# Tuning a minibinder against a CopG family protein

The binder covered a mostly helical surface in the C-terminal part of a ribbon-helix-helix CopG family protein from Sinimarinibacterium flocculans. Leucines, methionines and aromatic rings made much of this surface greasy, with acidic and other polar side chains among them.

Target sequence: MPDIHARDPDDLVHGRVLEYARRSGKTVSQAVRELLARGLDASSGEVIDAVALAQQVHARIAALDGRIPANADYFRAMLLTLLEDVMLTRQIAALMKPEIVQKAQQNARAAFDQMVREGTL

The starting design was a 66-residue minibinder that met the target with two helices.

Starting sequence: SKVWIILFKNSIKNLKYILKELKKKLKELEDSDDNDEDMKKKVKKYIKQVKKRIKISKQFLAKLTQ

Predicted complex (target, then binder):
């Protein structure tokens, strides 16, 4: 059962991400990077489960909340915006055609690869 | 904030592609005589939502690139 925090209405997995970082001996930043990579890999060959990816990204934000600098609310708003965009993409794909989700997956993989190549992640 | 810039650029790219596909779908529905008013209403609603998401995401991108 999740601990609900005032700053995170979707904090369903808050403790799990923090535990992952602690259990893995990684900084929170390293854990976020790894979880993003896993989410992208899980969806690279099939129709993306945008809900699962968005939930993983949101959970990393929730896990970082107590350790994020003074603009945590702005950081949260940015991630929620991206989450909502992904979920809307999934809803529209269900209405129209799976190629929309596949294209979004390809674009996300390219963006992730760029981040890894540039050392930003 | 380079990661955030890349994420928002990617999101806007995907949303623009989706908007294009939604507009194509709406035109097909308007040209058809099959009287699928529920689908037309749903597509029009999604077009409005996607446009709003593009605007919001561009606002974040603009602030990140100041």
């Amino acid at each position: 059962m999740p601990d609900i925090h005032a700053r995170d209405p979707d904090d369903l997995v808050h403790g799990r991400v923090l535990e992952y970082a602690r259990r893995s001996g990684k900084t929170v930043s390293q854990a976020v990077r790894e979880l993003l990579a896993r989410g992208l890999d899980a969806s690279s060959g099939e129709v993306i489960d945008a809900v699962a990816l968005a939930q993983q990204v949101h959970a990393r934000i929730a896990a970082l909340d107590g350790r994020i600098p003074a603009n945590a609310d702005y950081f949260r708003a940015m991630l929620l915006t991206l989450l909502e965009d992904v979920m809307l993409t999934r809803q529209i794909a269900a209405l129209m055609k799976p190629e929309i989700v596949q294209k979004a997956q390809q674009n996300a993989r390219a963006a992730f690869d760029q981040m890894v190549r540039e050392g930003t992640l | 904030s380079k990661v955030w810039i890349i994420l928002f650029k990617n999101s806007i790219k995907n949303l623009k592609y989706i908007l294009k596909e939604l507009k194509k779908k709406l035109k097909e529905l308007e040209d058809s005589d099959d009287n699928d008013e529920d689908m037309k209403k749903k597509v029009k609603k999604y077009i409005k939502q996607v446009k709003k998401r593009i605007k919001i995401s561009k606002q974040f991108l603009a602030k990140l690139t100041q």

All structures and binding effects described here were computed, and none was measured in a laboratory.

## Round 1: Phe8Leu/Phe60Leu

This pair was predicted to be neutral, so the starting design stayed. In the binder's first helix, Phe8 had lain against the target's Met78, Thr81 and Leu82, whereas leucine found no stable partner. In the second helix, Leu60 kept target Ala77 and Thr81 but lost Tyr74 and Met78. Apparently neither ring was essential.

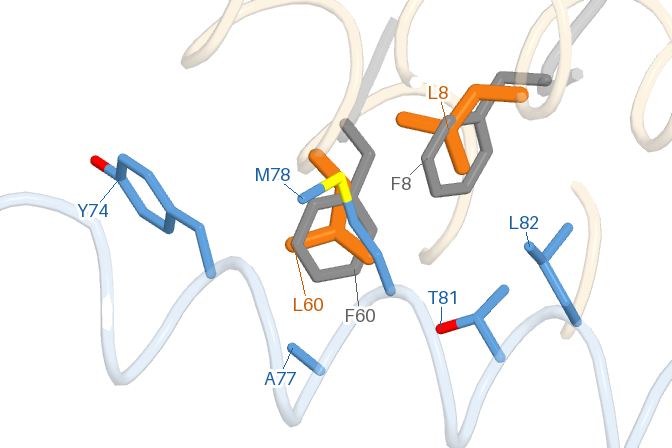
Phe8Leu and Phe60Leu beside Tyr74, Met78, Thr81 and Leu82, with old side chains gray, new ones orange and target residues blue. Dashes in these pictures mark polar contacts in a single prediction; the text goes by what most predictions agree on, which may be fewer bonds.

## Round 2: Val3Met/Phe60Ser

Predicted affinity hardly moved, and the pair was set aside. Near the binder's N-terminus, Met3 kept valine's contact with target Met115 but not Thr120. Ser60 only grazed target Thr81, and binder Leu22 and Lys63 lost contacts too. The contacts do not explain why so much lost packing cost so little.

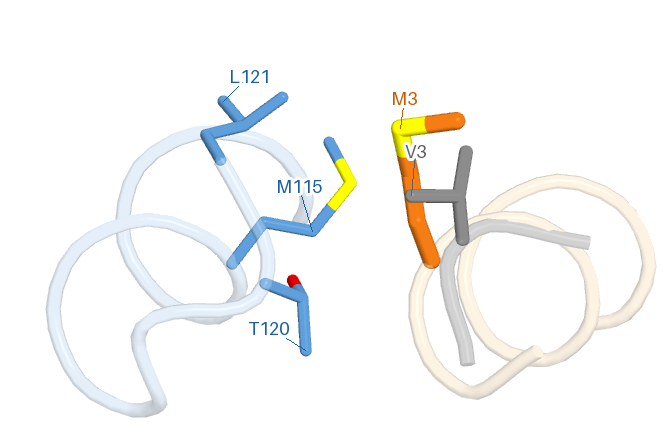
Val3Met with target Met115, Thr120 and Leu121.

## Round 3: Phe60Ile/Lys63Leu

The model found these substitutions neutral, and neither was kept. Ile60 retained target Met78 and Thr81, while Leu63, near the binder's C-terminus, did not maintain lysine's contact with target Tyr74. Touching that tyrosine seemed optional.

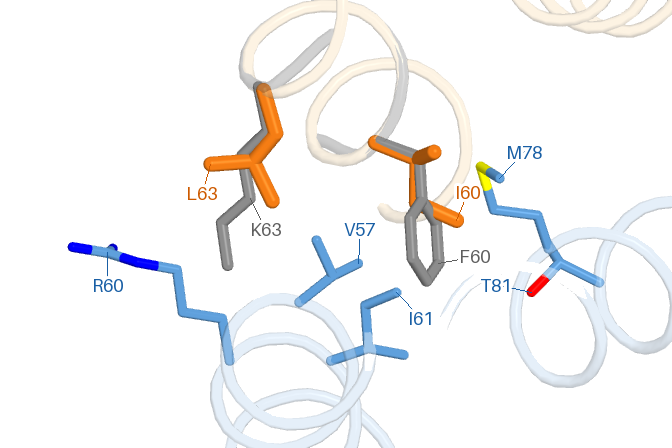
Phe60Ile and Lys63Leu near target Arg60, Ile61, Met78 and Thr81, with the old binder overlaid on the new pose.

## Round 4: Lys25Asn/Tyr46Phe

This variant was predicted to bind worse than the starting design. Lys25, in the first helix, had rested on target Met96, and Tyr46, in the second, on Leu88, Ile92 and Leu95. The new complex could not be placed reliably, so the cause might have been the shorter reach of asparagine, the missing tyrosine hydroxyl, or both.

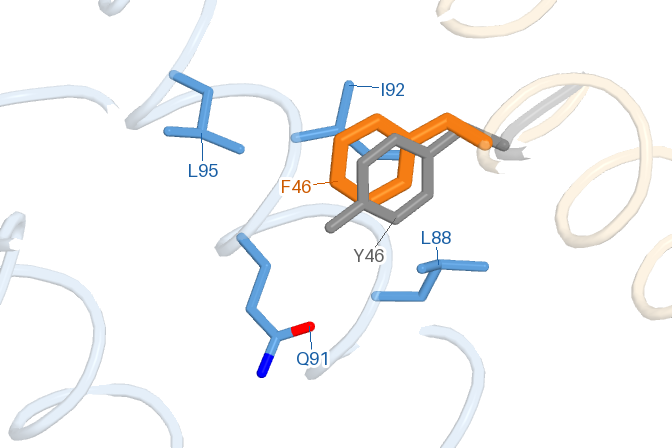
Tyr46Phe with target Leu88, Gln91, Ile92 and Leu95.

## Round 5: Glu21Met/Tyr46Met

Predicted affinity fell with these methionines. Glu21, in the first helix, had formed a salt bridge with target Lys97 and touched Ile100. Methionine could supply neither that charge nor the flat ring of Tyr46, but the pose was too uncertain to show which loss mattered.

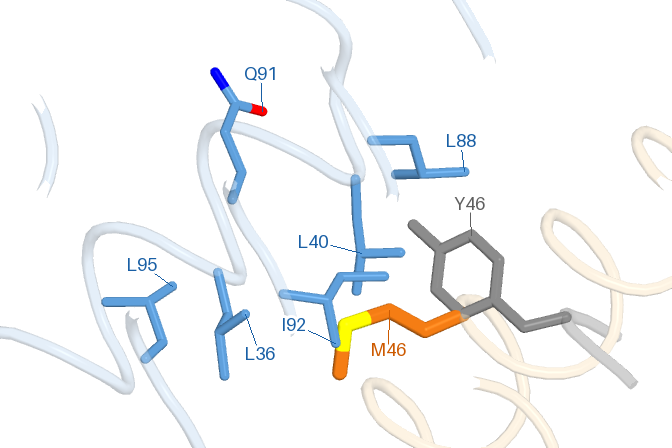
Tyr46Met with target Leu88, Ile92 and Leu95.

## Round 6: Phe8Tyr/Asn14Arg

By the model, this design was far less likely to bind. Asn14, midway along the first helix, had touched target Ala104 and hydrogen-bonded to Asn107. Arginine may have been too long there, or the hydroxyl of Tyr8 unwelcome beside target Met78 and Leu82. With no trustworthy pose, both ideas remained guesses.

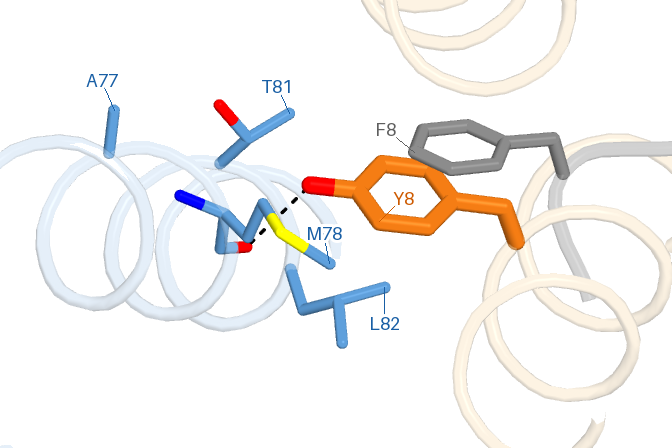
Phe8Tyr with target Met78, Thr81 and Leu82.

## Round 7: Asn14Leu/Leu22Ile

These substitutions were expected to hurt. Leu14 reached target Thr89 and kept Ala104, but could not hydrogen-bond to Asn107. Further along the first helix, Ile22 touched target Ile92 and Met96 just as leucine had. The lost hydrogen bond was the likelier cause, though the pairing left that unproven.

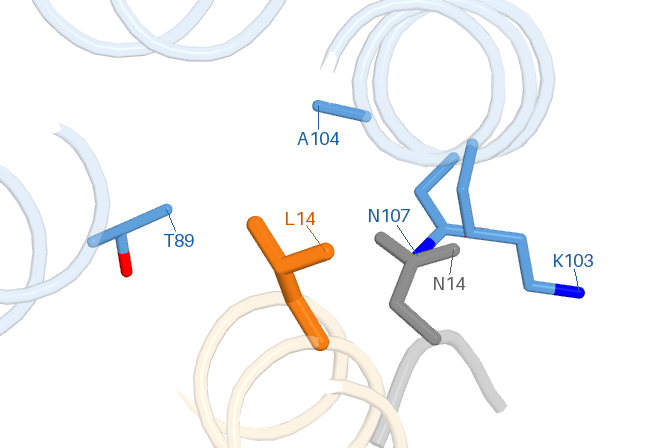
Asn14Leu with target Thr89, Ala104 and Asn107.

## Round 8: Phe8Ile/Lys13Trp

Predicted binding was about level, and the starting design remained the best so far. Ile8 kept only target Leu82. Trp13, in the first helix, added target Lys103 to lysine's contact with Asn107, while binder Ile6 lost Ala111 and binder Asn10 lost its hold on Asn107. Gains and losses may have cancelled.

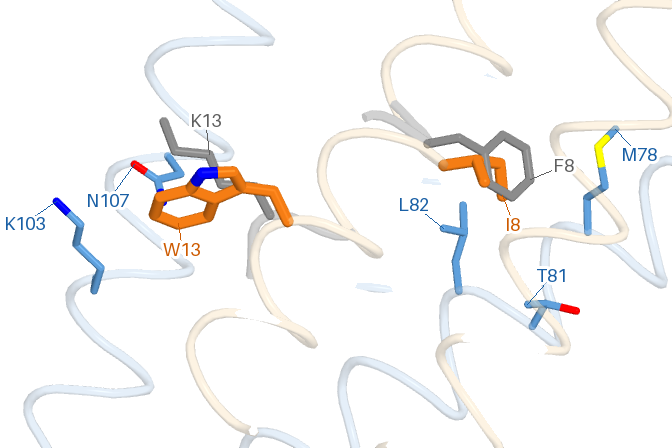
Phe8Ile and Lys13Trp with target Met78, Leu82, Lys103 and Asn107.

## Round 9: Ser11Ala/Lys25Asn

The combination was predicted to be strongly deleterious and gave no dependable pose. Ser11, in the first helix, had hydrogen-bonded to target Asp85, which alanine's methyl group cannot do. Lys25Asn had done less predicted harm with its partner in round 4, hinting that the serine hydroxyl mattered.

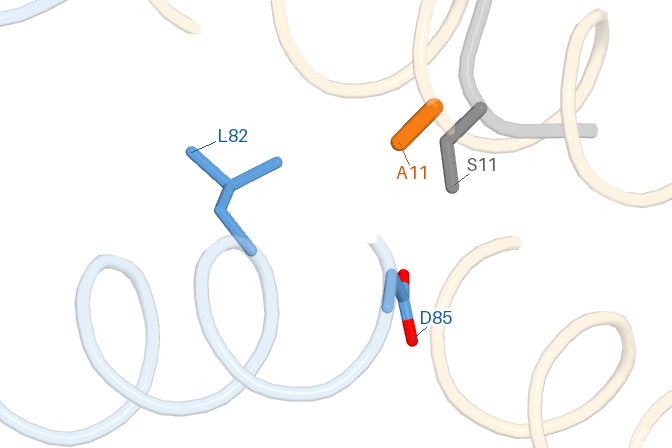
Ser11Ala with target Leu82 and Asp85.

## Round 10: Ser11Met/Glu21Ile

This design was predicted to bind worse. Met11 leaned on target Leu82 and Asp85 without a hydrogen bond, and Ile21 gave up the Lys97 salt bridge to brush Met96 and Ile100. Greasy side chains were probably poor partners for those charged target residues.

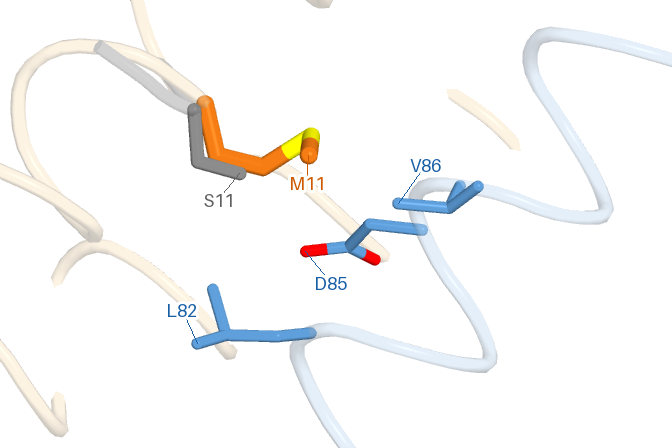
Ser11Met with target Leu82, Asp85 and Val86.

## Round 11: Trp4Phe/Arg53Gln

Predicted affinity rose sharply, and this became the best design so far. Early in the first helix, Phe4 met the same target residues as tryptophan: Phe75, Met78, Leu79 and Leu82. In the second helix, Arg53 had formed salt bridges with target Glu84 and Asp85 and a hydrogen bond to the Thr81 backbone. Gln53 simply hydrogen-bonded to Asp85.

The contacts alone do not explain the gain. The smaller ring may have fitted the hydrophobic patch more comfortably, or glutamine may have been easier to bury than arginine. Both substitutions were carried forward.

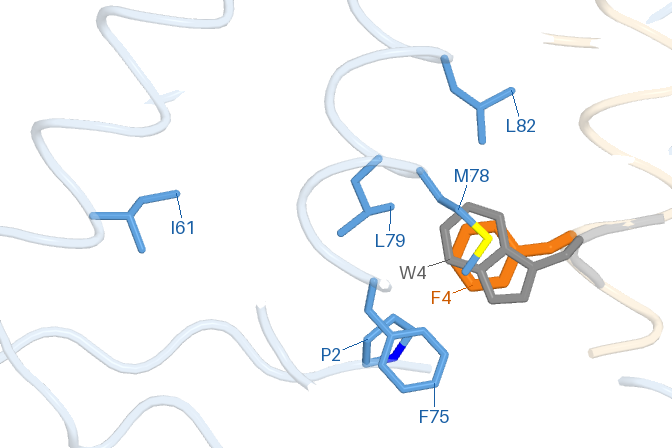
Trp4Phe with target Phe75, Met78, Leu79 and Leu82.

## Round 12: Lys13Arg/Glu21Gln

Against the round 11 design, this pair was expected to hurt. Arg13 lay more firmly against target Asn107 than lysine had, while Gln21 touched Ile100 but lost the Lys97 salt bridge. Since glutamine is nearly the same shape as glutamate, the missing charge was a plausible cause.

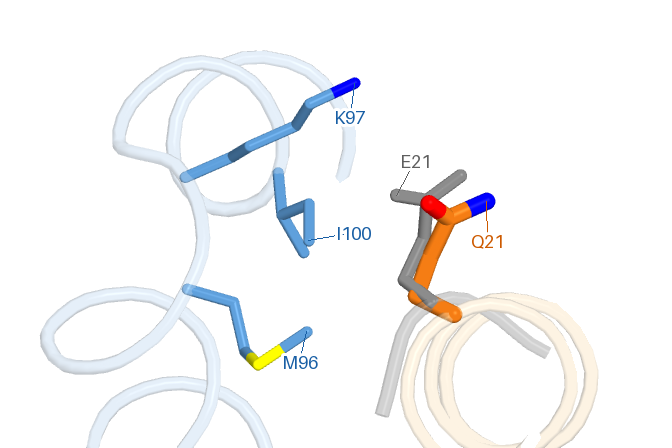
Glu21Gln with target Met96, Lys97 and Ile100.

## Round 13: Ser11Pro/Ile18Val

The model made this variant much less likely to bind. Pro11 touched target Asp85 without a hydrogen bond, and proline tends to distort helices. Val18, also in the first helix, kept target Ile92 but lost Thr89 and Ile100. Binder Phe4 traded Leu79 and Leu82 for target Ile61, and binder Tyr46 lost Gln91, suggesting a wider disturbance.

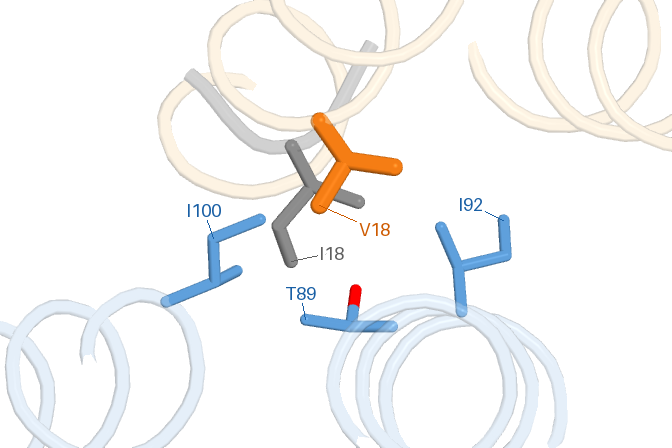
Ile18Val with target Thr89, Ile92 and Ile100.

## Round 14: Tyr17Phe/Glu21Met

Predicted affinity dropped steeply. In the first helix, Phe17 kept target Ile100 but lost tyrosine's contact with Lys103. Met21 exchanged the Lys97 salt bridge for packing against Met96 and Ile100, and binder Gln53 picked up target Leu88. The added hydrophobic contact apparently did not make up for losing polar groups near the target's lysines.

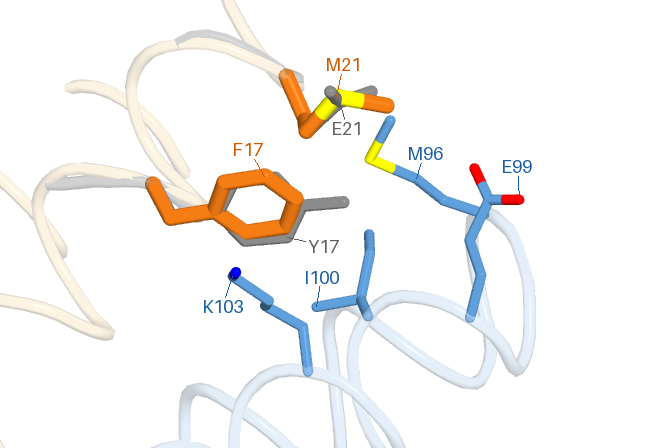
Tyr17Phe and Glu21Met with target Met96, Ile100 and Lys103, the old binder overlaid on the new pose.

## Round 15: Leu22Lys/Lys25Thr

This design was predicted to bind far worse, and its placement was uncertain. Binder Leu22 had covered target Ile92 and Met96, with Lys25 also resting on Met96. Bringing a charge onto that greasy patch while shortening its neighbor may have spoiled the fit.

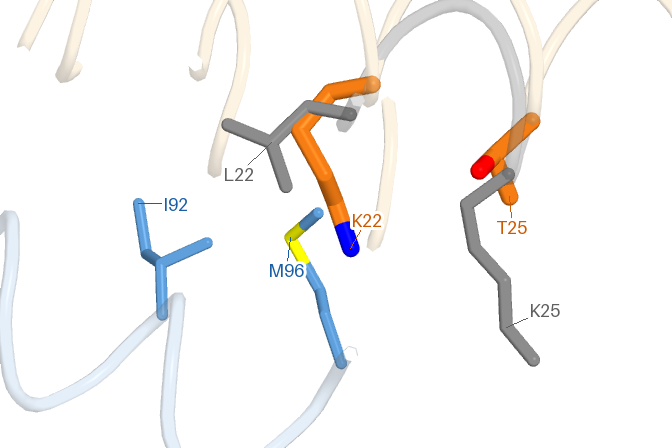
Leu22Lys and Lys25Thr with target Ile92 and Met96.

## Round 16: Ser57Asn/Lys63His

These second-helix substitutions were predicted to be beneficial, and both joined the best design so far. Asn57 hydrogen-bonded to target Asp85 as serine had, and His63, like lysine, only skimmed Tyr74. Binder Leu15 no longer touched Asp85. The longer amide may have met the carboxylate at a better angle, but the contacts did not settle which substitution helped.

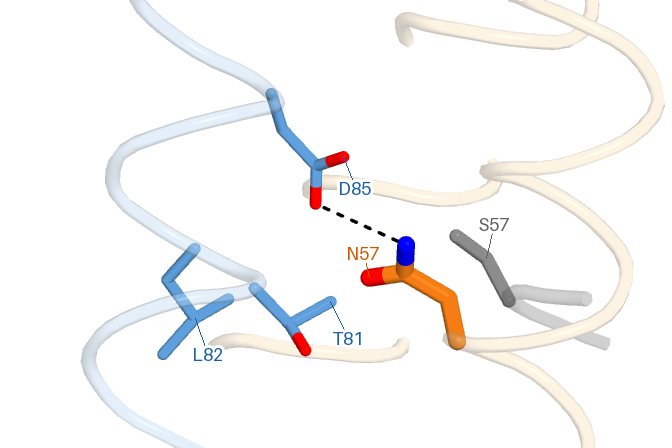
Ser57Asn with target Thr81, Leu82 and Asp85.

## Round 17: Ile18Val/Gln53His

Compared with the round 16 design, this pair was predicted to be neutral and was not adopted. Val18 again kept only target Ile92. His53 preserved the hydrogen bond to target Asp85 and added packing against Glu84 and Leu88, while binder Leu15 regained Asp85. This tolerance of valine pointed to proline as the larger problem in round 13.

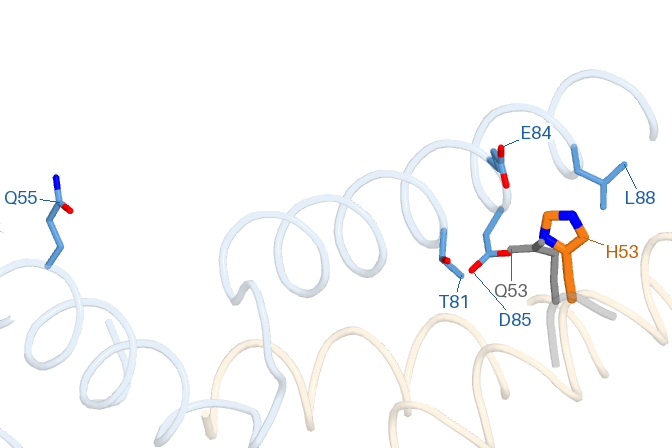
Gln53His with target Glu84, Asp85 and Leu88.

## Round 18: Val3Met/Gln53His

There was no clear change in predicted affinity, so the round 16 design stayed. Met3 touched target Met115 but lost Thr120, and His53 again bonded to Asp85 while contacting Glu84 and Leu88. Histidine seemed a workable alternative to glutamine, though its extra packing brought no evident gain.

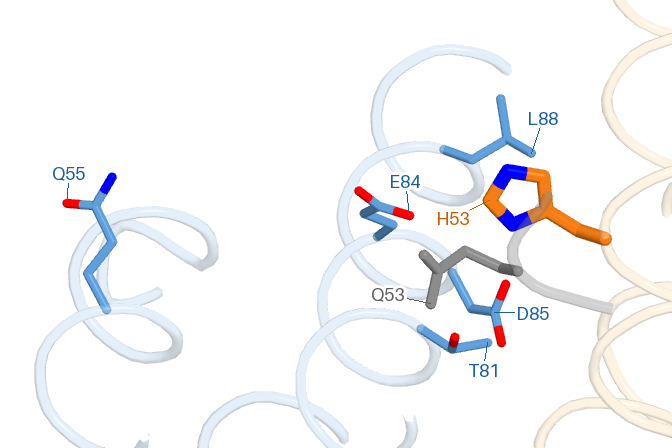
Gln53His with target Thr81, Glu84, Asp85 and Leu88.

## Round 19: Ser11Leu/Ile56Thr

By the model, this variant was less likely to bind. Leu11 touched target Leu82 but gave up the Asp85 hydrogen bond, while Thr56, in the second helix, met Thr81 as isoleucine had. Binder Phe4 gained target Ile61 and Ile68, binder His63 hydrogen-bonded to Tyr74, and binder Phe8 lost Thr81. The new contacts apparently could not offset the missing serine hydroxyl.

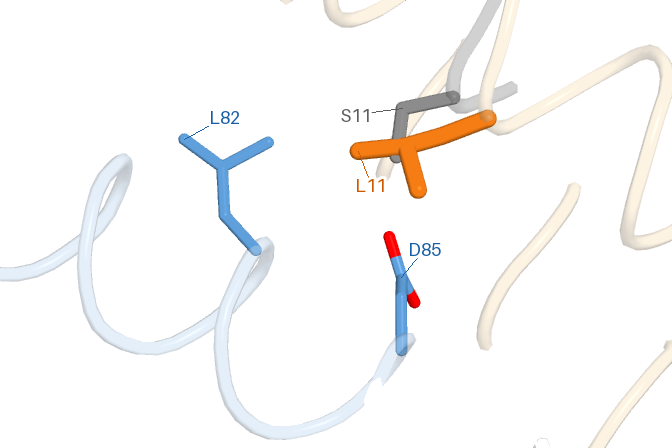
Ser11Leu with target Leu82 and Asp85.

## The best design and what this target wants

The round 16 design, carrying Trp4Phe/Arg53Gln/Ser57Asn/Lys63His, was best overall. It was predicted to bind far better than the start, with a confidently modelled interface.

Final sequence: SKVFIILFKNSIKNLKYILKELKKKLKELEDSDDNDEDMKKKVKKYIKQVKKQIKINKQFLAHLTQ

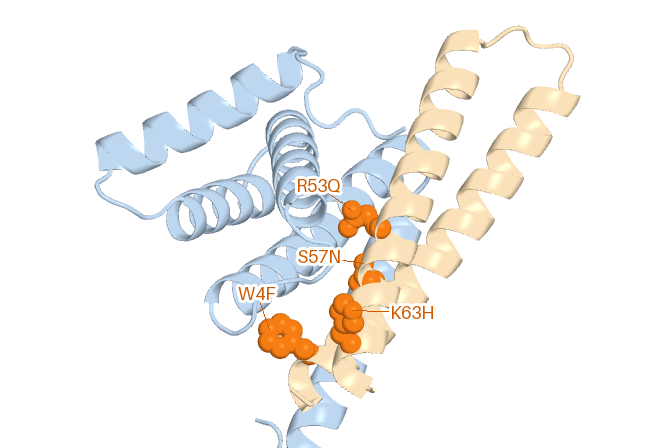
The final complex, with the target pale blue, the binder pale orange and side chains that differ from the start as orange spheres.

The predictions favored neutral hydrogen-bond donors around target Asp85: serine at binder position 11, glutamine or histidine at 53 and asparagine at 57. They also favored Asn14 facing target Asn107 and Glu21 paired with Lys97. Every design that replaced Ser11, Asn14 or Glu21 was predicted to bind worse, although substitutions always came in pairs, leaving individual effects inferred.

The favored hydrophobic contacts placed binder Phe4 against target Phe75, Met78 and Leu82, and binder Leu22 and Tyr46 around target Ile92, with Tyr17 and the long Lys25 retained near Ile100 and Met96. Binder positions 3, 13, 18, 60 and 63 were more forgiving, and position 8 accepted leucine or isoleucine.

The predictions argued against proline at 11, a charge at 22 and, most consistently, trading the polar partners of Asp85, Asn107 or Lys97 for extra hydrophobic packing.